Substitutions in a minibinder modelled against a bacterial peptidase M15C domain-containing protein

The target was a bacterial peptidase M15C domain-containing protein.

Target sequence: MNAWTAMRCGKFTGKSHWMKKQWTTYGGASMINEEVIIDSAMSFAEAIDGSAAPLTVIDSLSLVDVLYYSFDGQRHQGQILVEAALEDDVYEIFLLIEKLKFPVGKVIPITTYRWEDGDSMADNNSSGFNFRVIEGTNKLSLHSFGRAVDINPVQNPVIYPNGPIAPAGAVYRPQNKGTFTAGDPIVQEFIRRGWHWGGNFEQPKDYHHFEKT

Starting binder sequence: MSDDDYENSYLVVEVKILERKGKQVAYLYPILFNKEDPDDWDLLKVVKLEADSLEEVKKLVKKELEKIFKEYGGFKLTSIEEINENITYYYLER

The predicted pose of the binder on its target:
């Protein structure tokens, strides 16, 4: 018998905060004829297929279409699952990412990796919702509720206290494209919106991770 | 959680069974709901069970449900609802 148990983690905060500002305009309009490489074009049903999450969690999610430049210098379209209440934050932060031409590897719902976080990270995939425990614990990750996102794990690795690095072979080089630092305007925008950046965590340092508690 | 915290609540245990990599996998989710606000819920824990066949995993689920019902013994099973072919709700009330 392969029983696995995780303790309760975090509080569900509700919905309907997406009464929005009109996000307009500014960048991007000059690129209306640019080819866009499709990294993901799933339905919501496809994006959550095979998830371990209960229906209450699934019902709280939104699938967000995002545009970004990748490391190939080309414009891509991907998708990220987040809690519906956080949809506007993530969409608007990706508008900033695109405007700054901060390269993002790919953004594909983690069902493509059969919900295996290690495989997603190794493929430099940026992701949100994944119903799972925090590695080495019995606590559910905020990813389990769609309240966390990982961006560019290869450029922004997790560094564990005893020296292991995930994904394997990744190196944190603050000067490299697609790498976050505390002064980065993207990191500052997350923080301004009440998110916490994993680069400010003490153990482990989790440079790709952003969460809103 | 104290008895006062449970007074305005009911418990649902969601059971989800999936086939993954030739195995039958069951997840059990005790979820605490606020009687006055269905959007105010709290996932108390997650239990994962695995077996080679649907019949075997259902036996494990039955045994695990008995443990969960005992663990939250201030709540009594009142109804069972099959949401779809993979998901069943067990409703418990004080």
């Amino acid at each position: 018998m392969n029983a696995w148990t995780a303790m309760r983690c975090g509080k569900f905060t509700g919905k309907s905060h997406w009464m929005k500002k009109q996000w307009t305009t500014y960048g991007g309009a000059s690129m209306i004829n640019e080819e866009v490489i499709i990294d993901s074009a799933m339905s919501f049903a496809e994006a959550i297929d095979g998830s371990a999450a209960p229906l209450t969690v699934i019902d709280s999610l939104s699938l967000v279409d995002v545009l970004y430049y990748s490391f190939d210098g080309q414009r891509h379209q991907g998708q990220i699952l987040v809690e519906a209440a956080l949809e506007d934050d993530v969409y608007e932060i990706f508008l900033l990412i695109e405007k700054l031409k901060f390269p993002v590897g790919k953004v594909i719902p983690i069902t493509t990796y059969r919900w295996e976080d290690g495989d997603s990270m190794a493929d430099n995939n940026s992701s949100g919702f994944n119903f799972r425990v925090i590695e080495g614990t019995n606590k559910l990750s905020l990813h389990s509720f769609g309240r966390a996102v990982d961006i560019n794990p290869v450029q922004n690795p997790v560094i564990y206290p005893n020296g292991p690095i995930a994904p394997a072979g990744a190196v944190y080089r603050p000067q490299n494209k697609g790498t976050f630092t505390a002064g980065d305007p993207i990191v500052q925008e997350f923080i301004r919106r009440g998110w916490h950046w994993g680069g400010n965590f003490e153990q482990p340092k989790d440079y790709h991770h952003f969460e809103k508690t | 959680m104290s008895d006062d915290d449970y007074e305005n609540s009911y418990l649902v245990v969601e059971v989800k069974i999936l086939e993954r990599k030739g195995k039958q996998v069951a997840y059990l989710y005790p979820i605490l709901f606020n009687k006055e606000d269905p959007d105010d819920w709290d996932l108390l824990k997650v239990v994962k069970l695995e077996a080679d066949s649907l019949e075997e995993v259902k036996k494990l689920v039955k045994k695990e449900l008995e443990k969960i019902f005992k663990e939250y013994g201030g709540f009594k099973l009142t109804s069972i609802e099959e949401i779809n072919e993979n998901i069943t709700y067990y409703y418990l009330e004080r």

All structures and binding outcomes described here were predicted by computation, not measured.

Against the starting design, the M1->F + L60->M variant was predicted to roughly tie on affinity. The starting design had no reliable binding pose. In the variant, neither F1 in the binder's N-terminal loop nor M60 in its second helix made lasting contact with the target. The starting design remained the current lead.

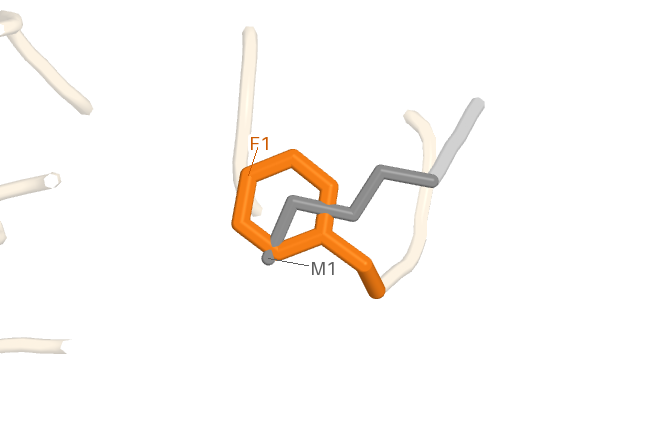
Binder substitution M1->F, with the old binder overlaid on the new pose and the old side chain in gray and the new in orange; target residues, blue in close-ups, are too distant to be drawn. These views use one predicted model apiece and draw its polar contacts as dashes; the description keeps to bonds found in a majority of the models.

Carrying L18->V + Y89->N, the binder was impaired in predicted binding relative to the current lead. Both side chains, on strands 1 and 6 respectively, became smaller. Neither design could be placed reliably on the target, so no contact explained the difference, and the pair was discarded.

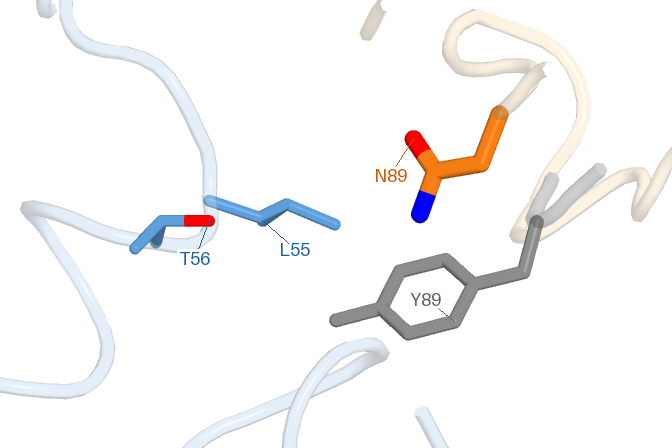
Binder substitution Y89->N, with target L55 and T56.

Y89->R, applied alone, yielded a much tighter predicted binder. Where the tyrosine design had lacked a dependable pose, R89 on strand 6 hydrogen-bonded to T56 in a target helix. Arginine's long, flexible side chain ends in hydrogen-bond donors, which plausibly let it reach the threonine and help settle the complex. This candidate became the current lead.

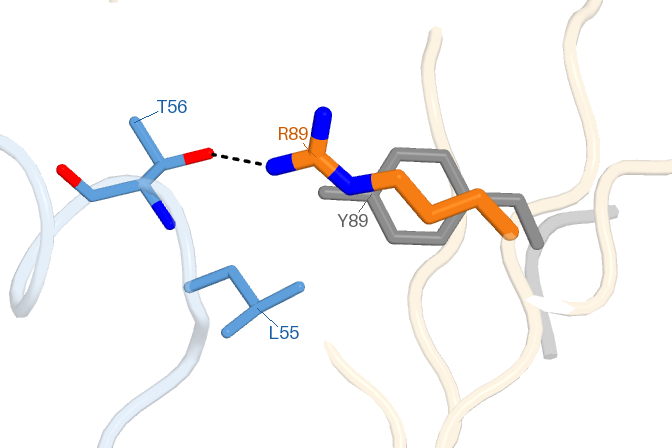
Binder substitution Y89->R, with target L55 and T56.

In the computational screen, E66->K + S79->G was predicted to strengthen binding. Binder positions 66, on helix 2, and 79, on strand 5, had no persistent target contact before or after, so the contacts did not account for the gain. The charge reversal or the added backbone flexibility may have acted indirectly. Both substitutions were carried forward.

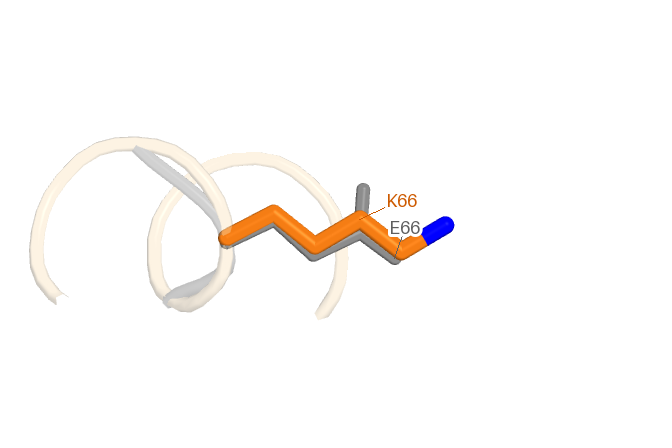
Binder substitution E66->K, with the old binder overlaid on the new pose and no target residue near enough to be drawn.

Against the current lead, the Y29->S + P38->D variant won on predicted affinity. Y29, on binder strand 2, had hydrogen-bonded to the backbone of target A52 and lain against target A53, P54 and F131. S29 touched only P54, but binder K16 and L18 now packed against A52. Removing the bulky ring may have let strand 1 settle closer to this target loop. Binder loop position 38 made no stable contact as either residue, although an indirect contribution could not be excluded. The pair was adopted into the current lead.

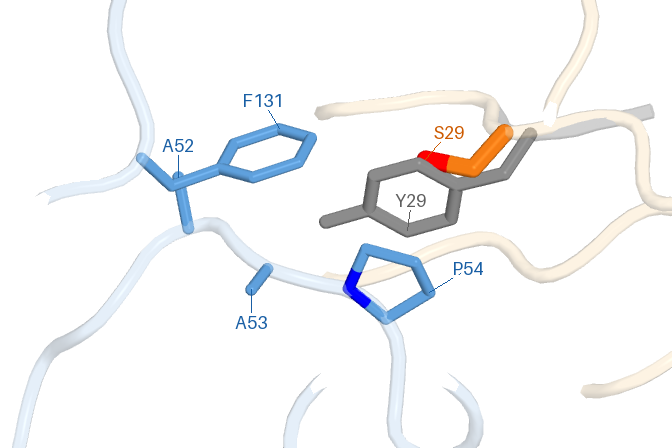
Binder substitution Y29->S, with target A52, A53, P54 and F131.

Carrying K16->N, the binder was expected to bind less well than the current lead. K16, on strand 1, had hydrogen-bonded to the backbone of target S51 and A53 while resting on A52. N16 kept only the S51 bond, probably because asparagine lacks lysine's reach and hydrocarbon stem. The pose moved, bringing binder K21, Y27 and K45 against target E116, F131 and N138 respectively, but this apparently did not compensate. K16 was retained.

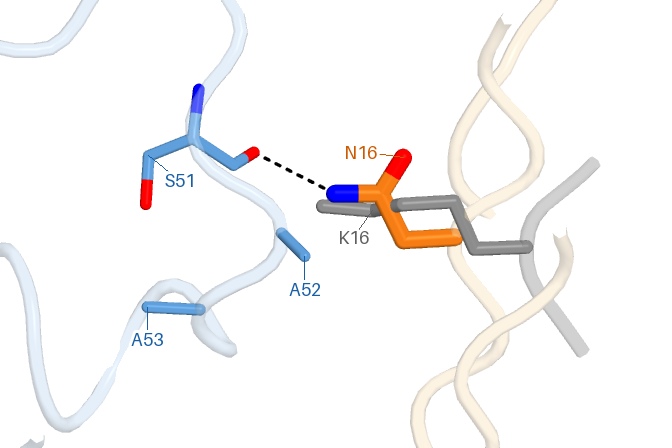
Binder substitution K16->N, with target S51, A52 and A53.

R20->Q + I83->G yielded a looser binder in the predictions. R20, on strand 1, had hydrogen-bonded to the backbone of target G50, whereas the shorter Q20 only grazed target A52. On strand 5, glycine gave up the hydrophobic contact of I83 with target L55. The binder shifted and its K45 met target N138. Either loss could have caused the decline, and neither substitution was kept.

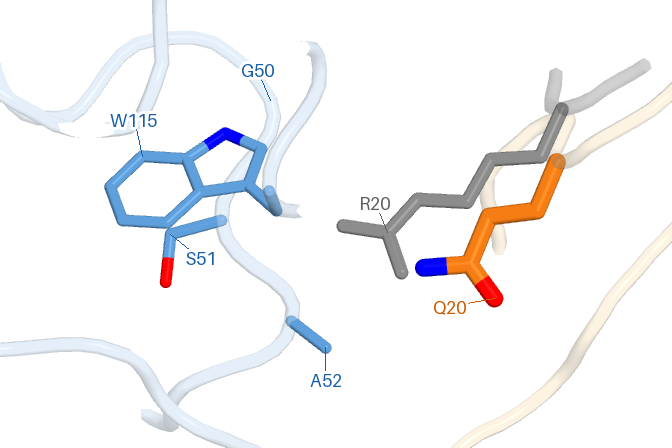
Binder substitution R20->Q, with target G50, S51, A52 and W115.

I31->M + I83->Y was predicted to weaken binding. M31, on strand 2, still lay against target P54 and T56, and Y83 still met target L55. The pose nevertheless changed, with binder Y27 and V46 reaching target V133 and binder K45 reaching target N138. With the partners of both positions preserved, the contacts gave no clear explanation, though the compact, branched isoleucines may have fitted better. The current lead stood.

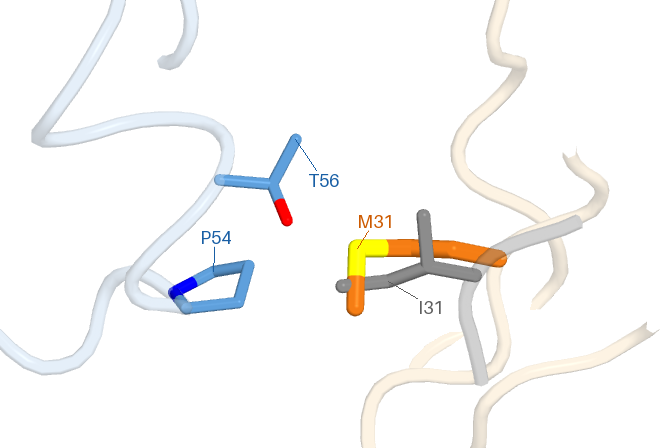
Binder substitution I31->M, with target P54 and T56.

Against the current lead, the E14->R + K16->I variant lost heavily on predicted affinity. E14, on strand 1, had packed against target P54 and L55 and hydrogen-bonded to the L55 backbone, while K16 had bonded to the backbone of target S51 and A53. The variant had no credible pose. One substitution reversed a charge and the other removed a side-chain hydrogen-bond donor, so either could have disrupted recognition of this stretch. Both were rejected.

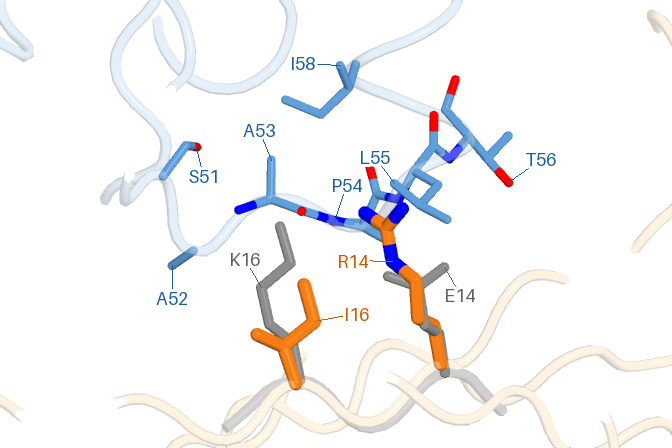
Binder substitutions E14->R + K16->I, overlaid on the earlier design's pose, with target S51, A52, A53, P54, L55, T56 and I58.

Carrying E14->R alone, the binder was severely impaired in modelled binding. It again lacked a reliable pose, so this substitution sufficed for the collapse even with K16 intact. Glutamate can accept a hydrogen bond from a backbone amide, likely that of target L55 near the start of its helix, whereas the bulkier arginine side chain is a donor. E14 was retained.

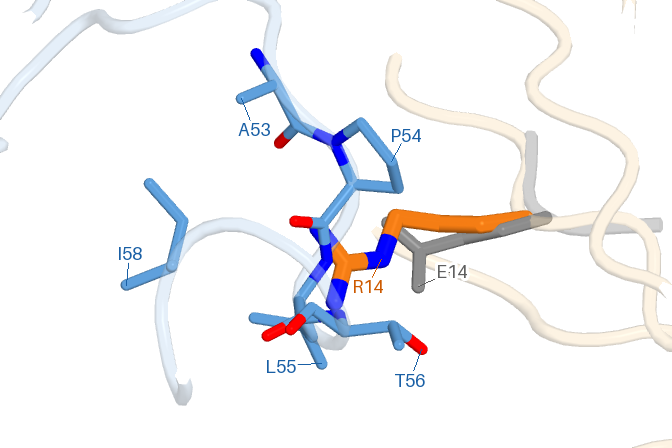
Binder substitution E14->R, overlaid on the earlier design's pose, with target A53, P54, L55, T56 and I58.

K21->L + I87->P yielded a far looser predicted binder. K21, in a binder loop, had formed a salt bridge with target E116, which the uncharged leucine only brushed. P87 still touched target L55, as I87 had, but proline lacks a backbone amide hydrogen and may have distorted strand 6. The pose shifted, and the loss could not be divided between the substitutions. Neither was carried forward.

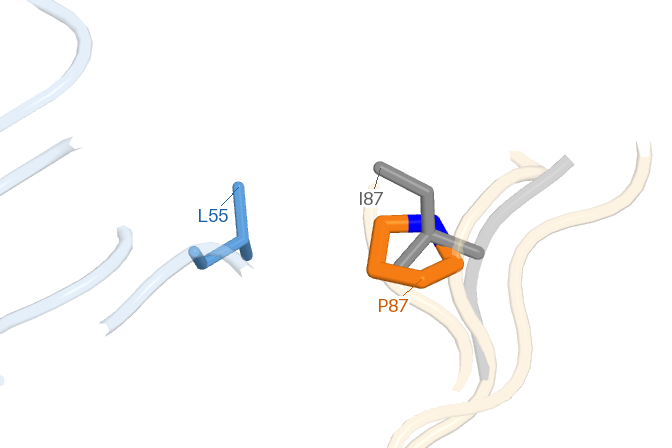
Binder substitution I87->P, with the old binder overlaid on the new pose and target L55 drawn.

In the screen, L43->A + I87->D was predicted to weaken binding sharply. L43, on strand 3, had nestled against a hydrophobic cluster of target F131, L140 and F145, and I87 had lain against target L55. No dependable pose remained. Alanine was probably too small to fill the cluster, and aspartate would have placed a charge beside a leucine. The pair was discarded.

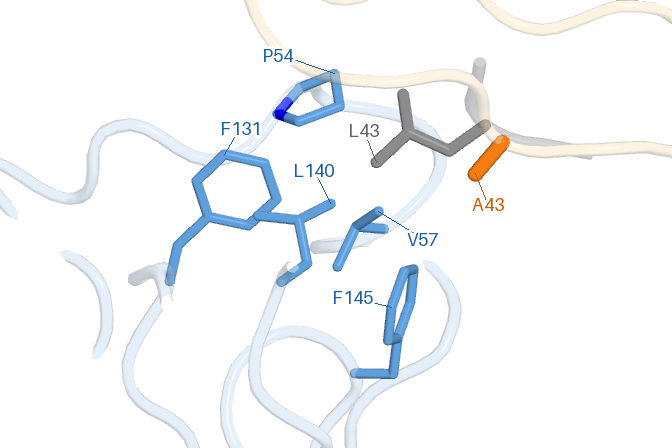
Binder substitution L43->A, overlaid on the earlier design's pose, with target P54, V57, F131, L140 and F145.

Against the current lead, the V46->I + R89->M variant fell far behind in predicted affinity. In a binder loop, I46 kept valine's contact with target F131 and added target L140. M89 exchanged the hydrogen bond to target T56 for packing against target W4 and L55, and in the altered pose binder Y10 touched target A3. Given the earlier gain from Y89->R, losing arginine was the likelier cause, although V46->I was not tested alone. The current lead was unchanged.

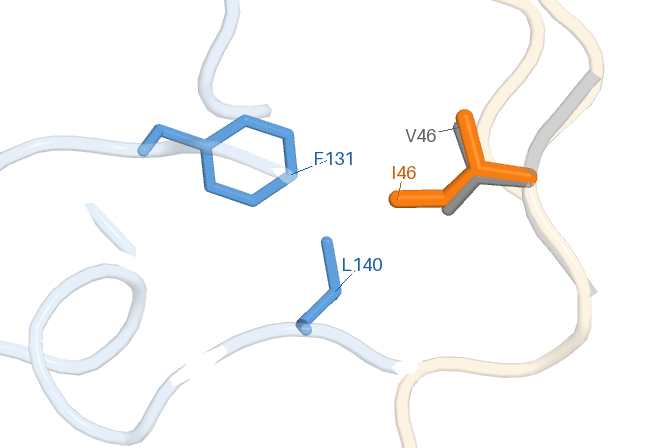
Binder substitution V46->I, with the old binder overlaid on the new pose and target F131 and L140 drawn.

Carrying F33->L + W41->F, the binder was greatly impaired in computed binding. F33, on strand 2, had rested on target T56, and W41, on strand 3, on target T56 and V57. The variant could not be placed with confidence. Both replacements were hydrophobic but smaller, suggesting that covering this helix depended on side-chain size and shape. Neither was kept.

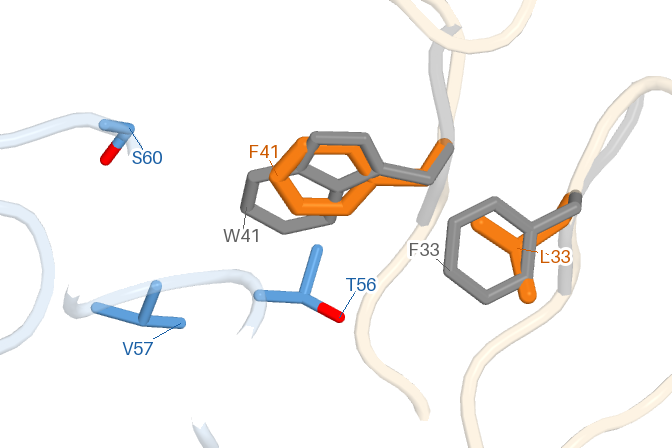
Binder substitutions W41->F + F33->L, overlaid on the earlier design's pose, with target T56, V57 and S60.

K16->L + W41->L yielded a much looser binder in the model. No reliable pose survived. Leucine could not make the hydrogen bonds of K16 to the backbone of target S51 and A53, and offered less surface than W41 to target T56 and V57. This agreed with the earlier losses involving these positions without isolating either, and the pair was rejected.

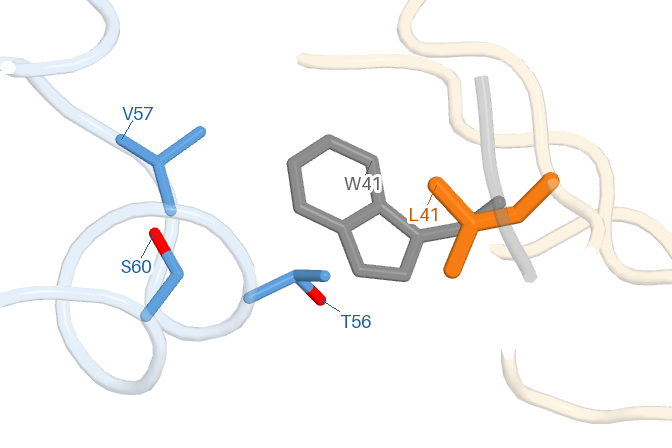
Binder substitution W41->L, overlaid on the earlier design's pose, with target T56, V57 and S60.

I31->M + L43->W was predicted to weaken binding markedly. I31 had contacted target P54 and T56, and L43 target F131, L140 and F145, but the variant had no trustworthy pose. Since M31 had been compatible with a pose earlier, crowding of the hydrophobic cluster by tryptophan was the more plausible cause. The current lead was retained.

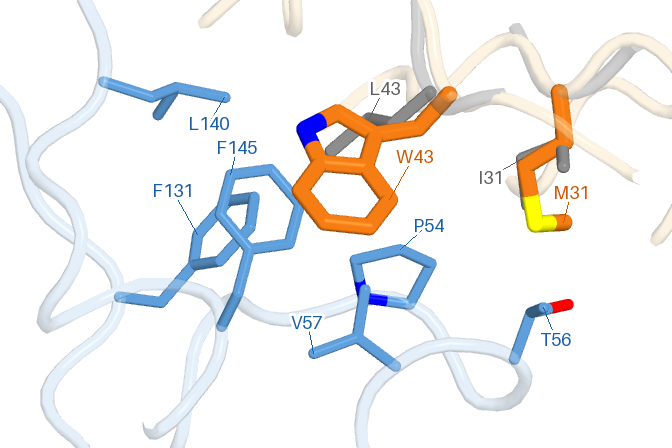
Binder substitutions L43->W + I31->M, overlaid on the earlier design's pose, with target P54, T56, V57, F131, L140 and F145.

The best design overall carried Y29->S + P38->D + E66->K + S79->G + Y89->R. It had a confidently modelled interface and was predicted to bind far better than the starting design.

Final binder sequence: MSDDDYENSYLVVEVKILERKGKQVAYLSPILFNKEDDDDWDLLKVVKLEADSLEEVKKLVKKELKKIFKEYGGFKLTGIEEINENITRYYLER

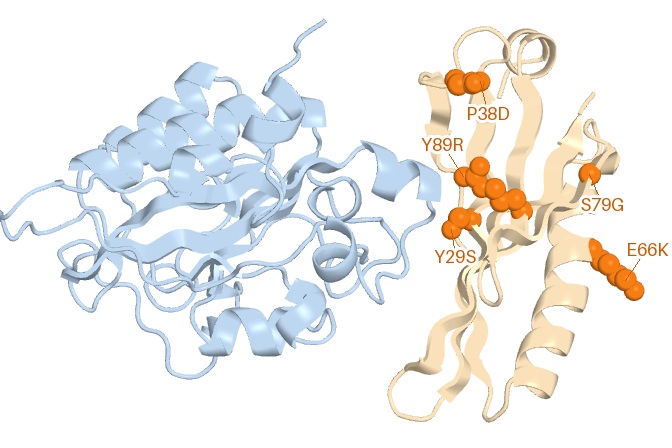
The final complex, with the target in pale blue, the binder in pale orange and side chains differing from the start as orange spheres.

The predictions favored a binder that read the backbone of target G50 to L55 with polar side chains: an acceptor at E14 and long donors at K16 and R20. Binder R89 supplied a hydrogen bond to target T56, and K21 a positive partner for target E116. Single substitutions supported positions 14, 16 and 89 most directly, while the other preferences were inferred from pairs and contacts.

Around these bonds, the models favored closely fitted packing: binder L18 and Y27 on target A52, a small residue at binder 29 beside target P54, binder I31 on target P54 and T56, and binder I83 and I87 on target L55. Large aromatics at binder 33 and 41 suited the target helix at T56 and V57, and a medium-sized leucine at binder 43, with V46 nearby, suited the cluster around target F131. The predictions argued against reversing the charge at 14, shortening or removing the polar side chains, shrinking the aromatics, making 43 much smaller or larger, and placing proline or aspartate at 87.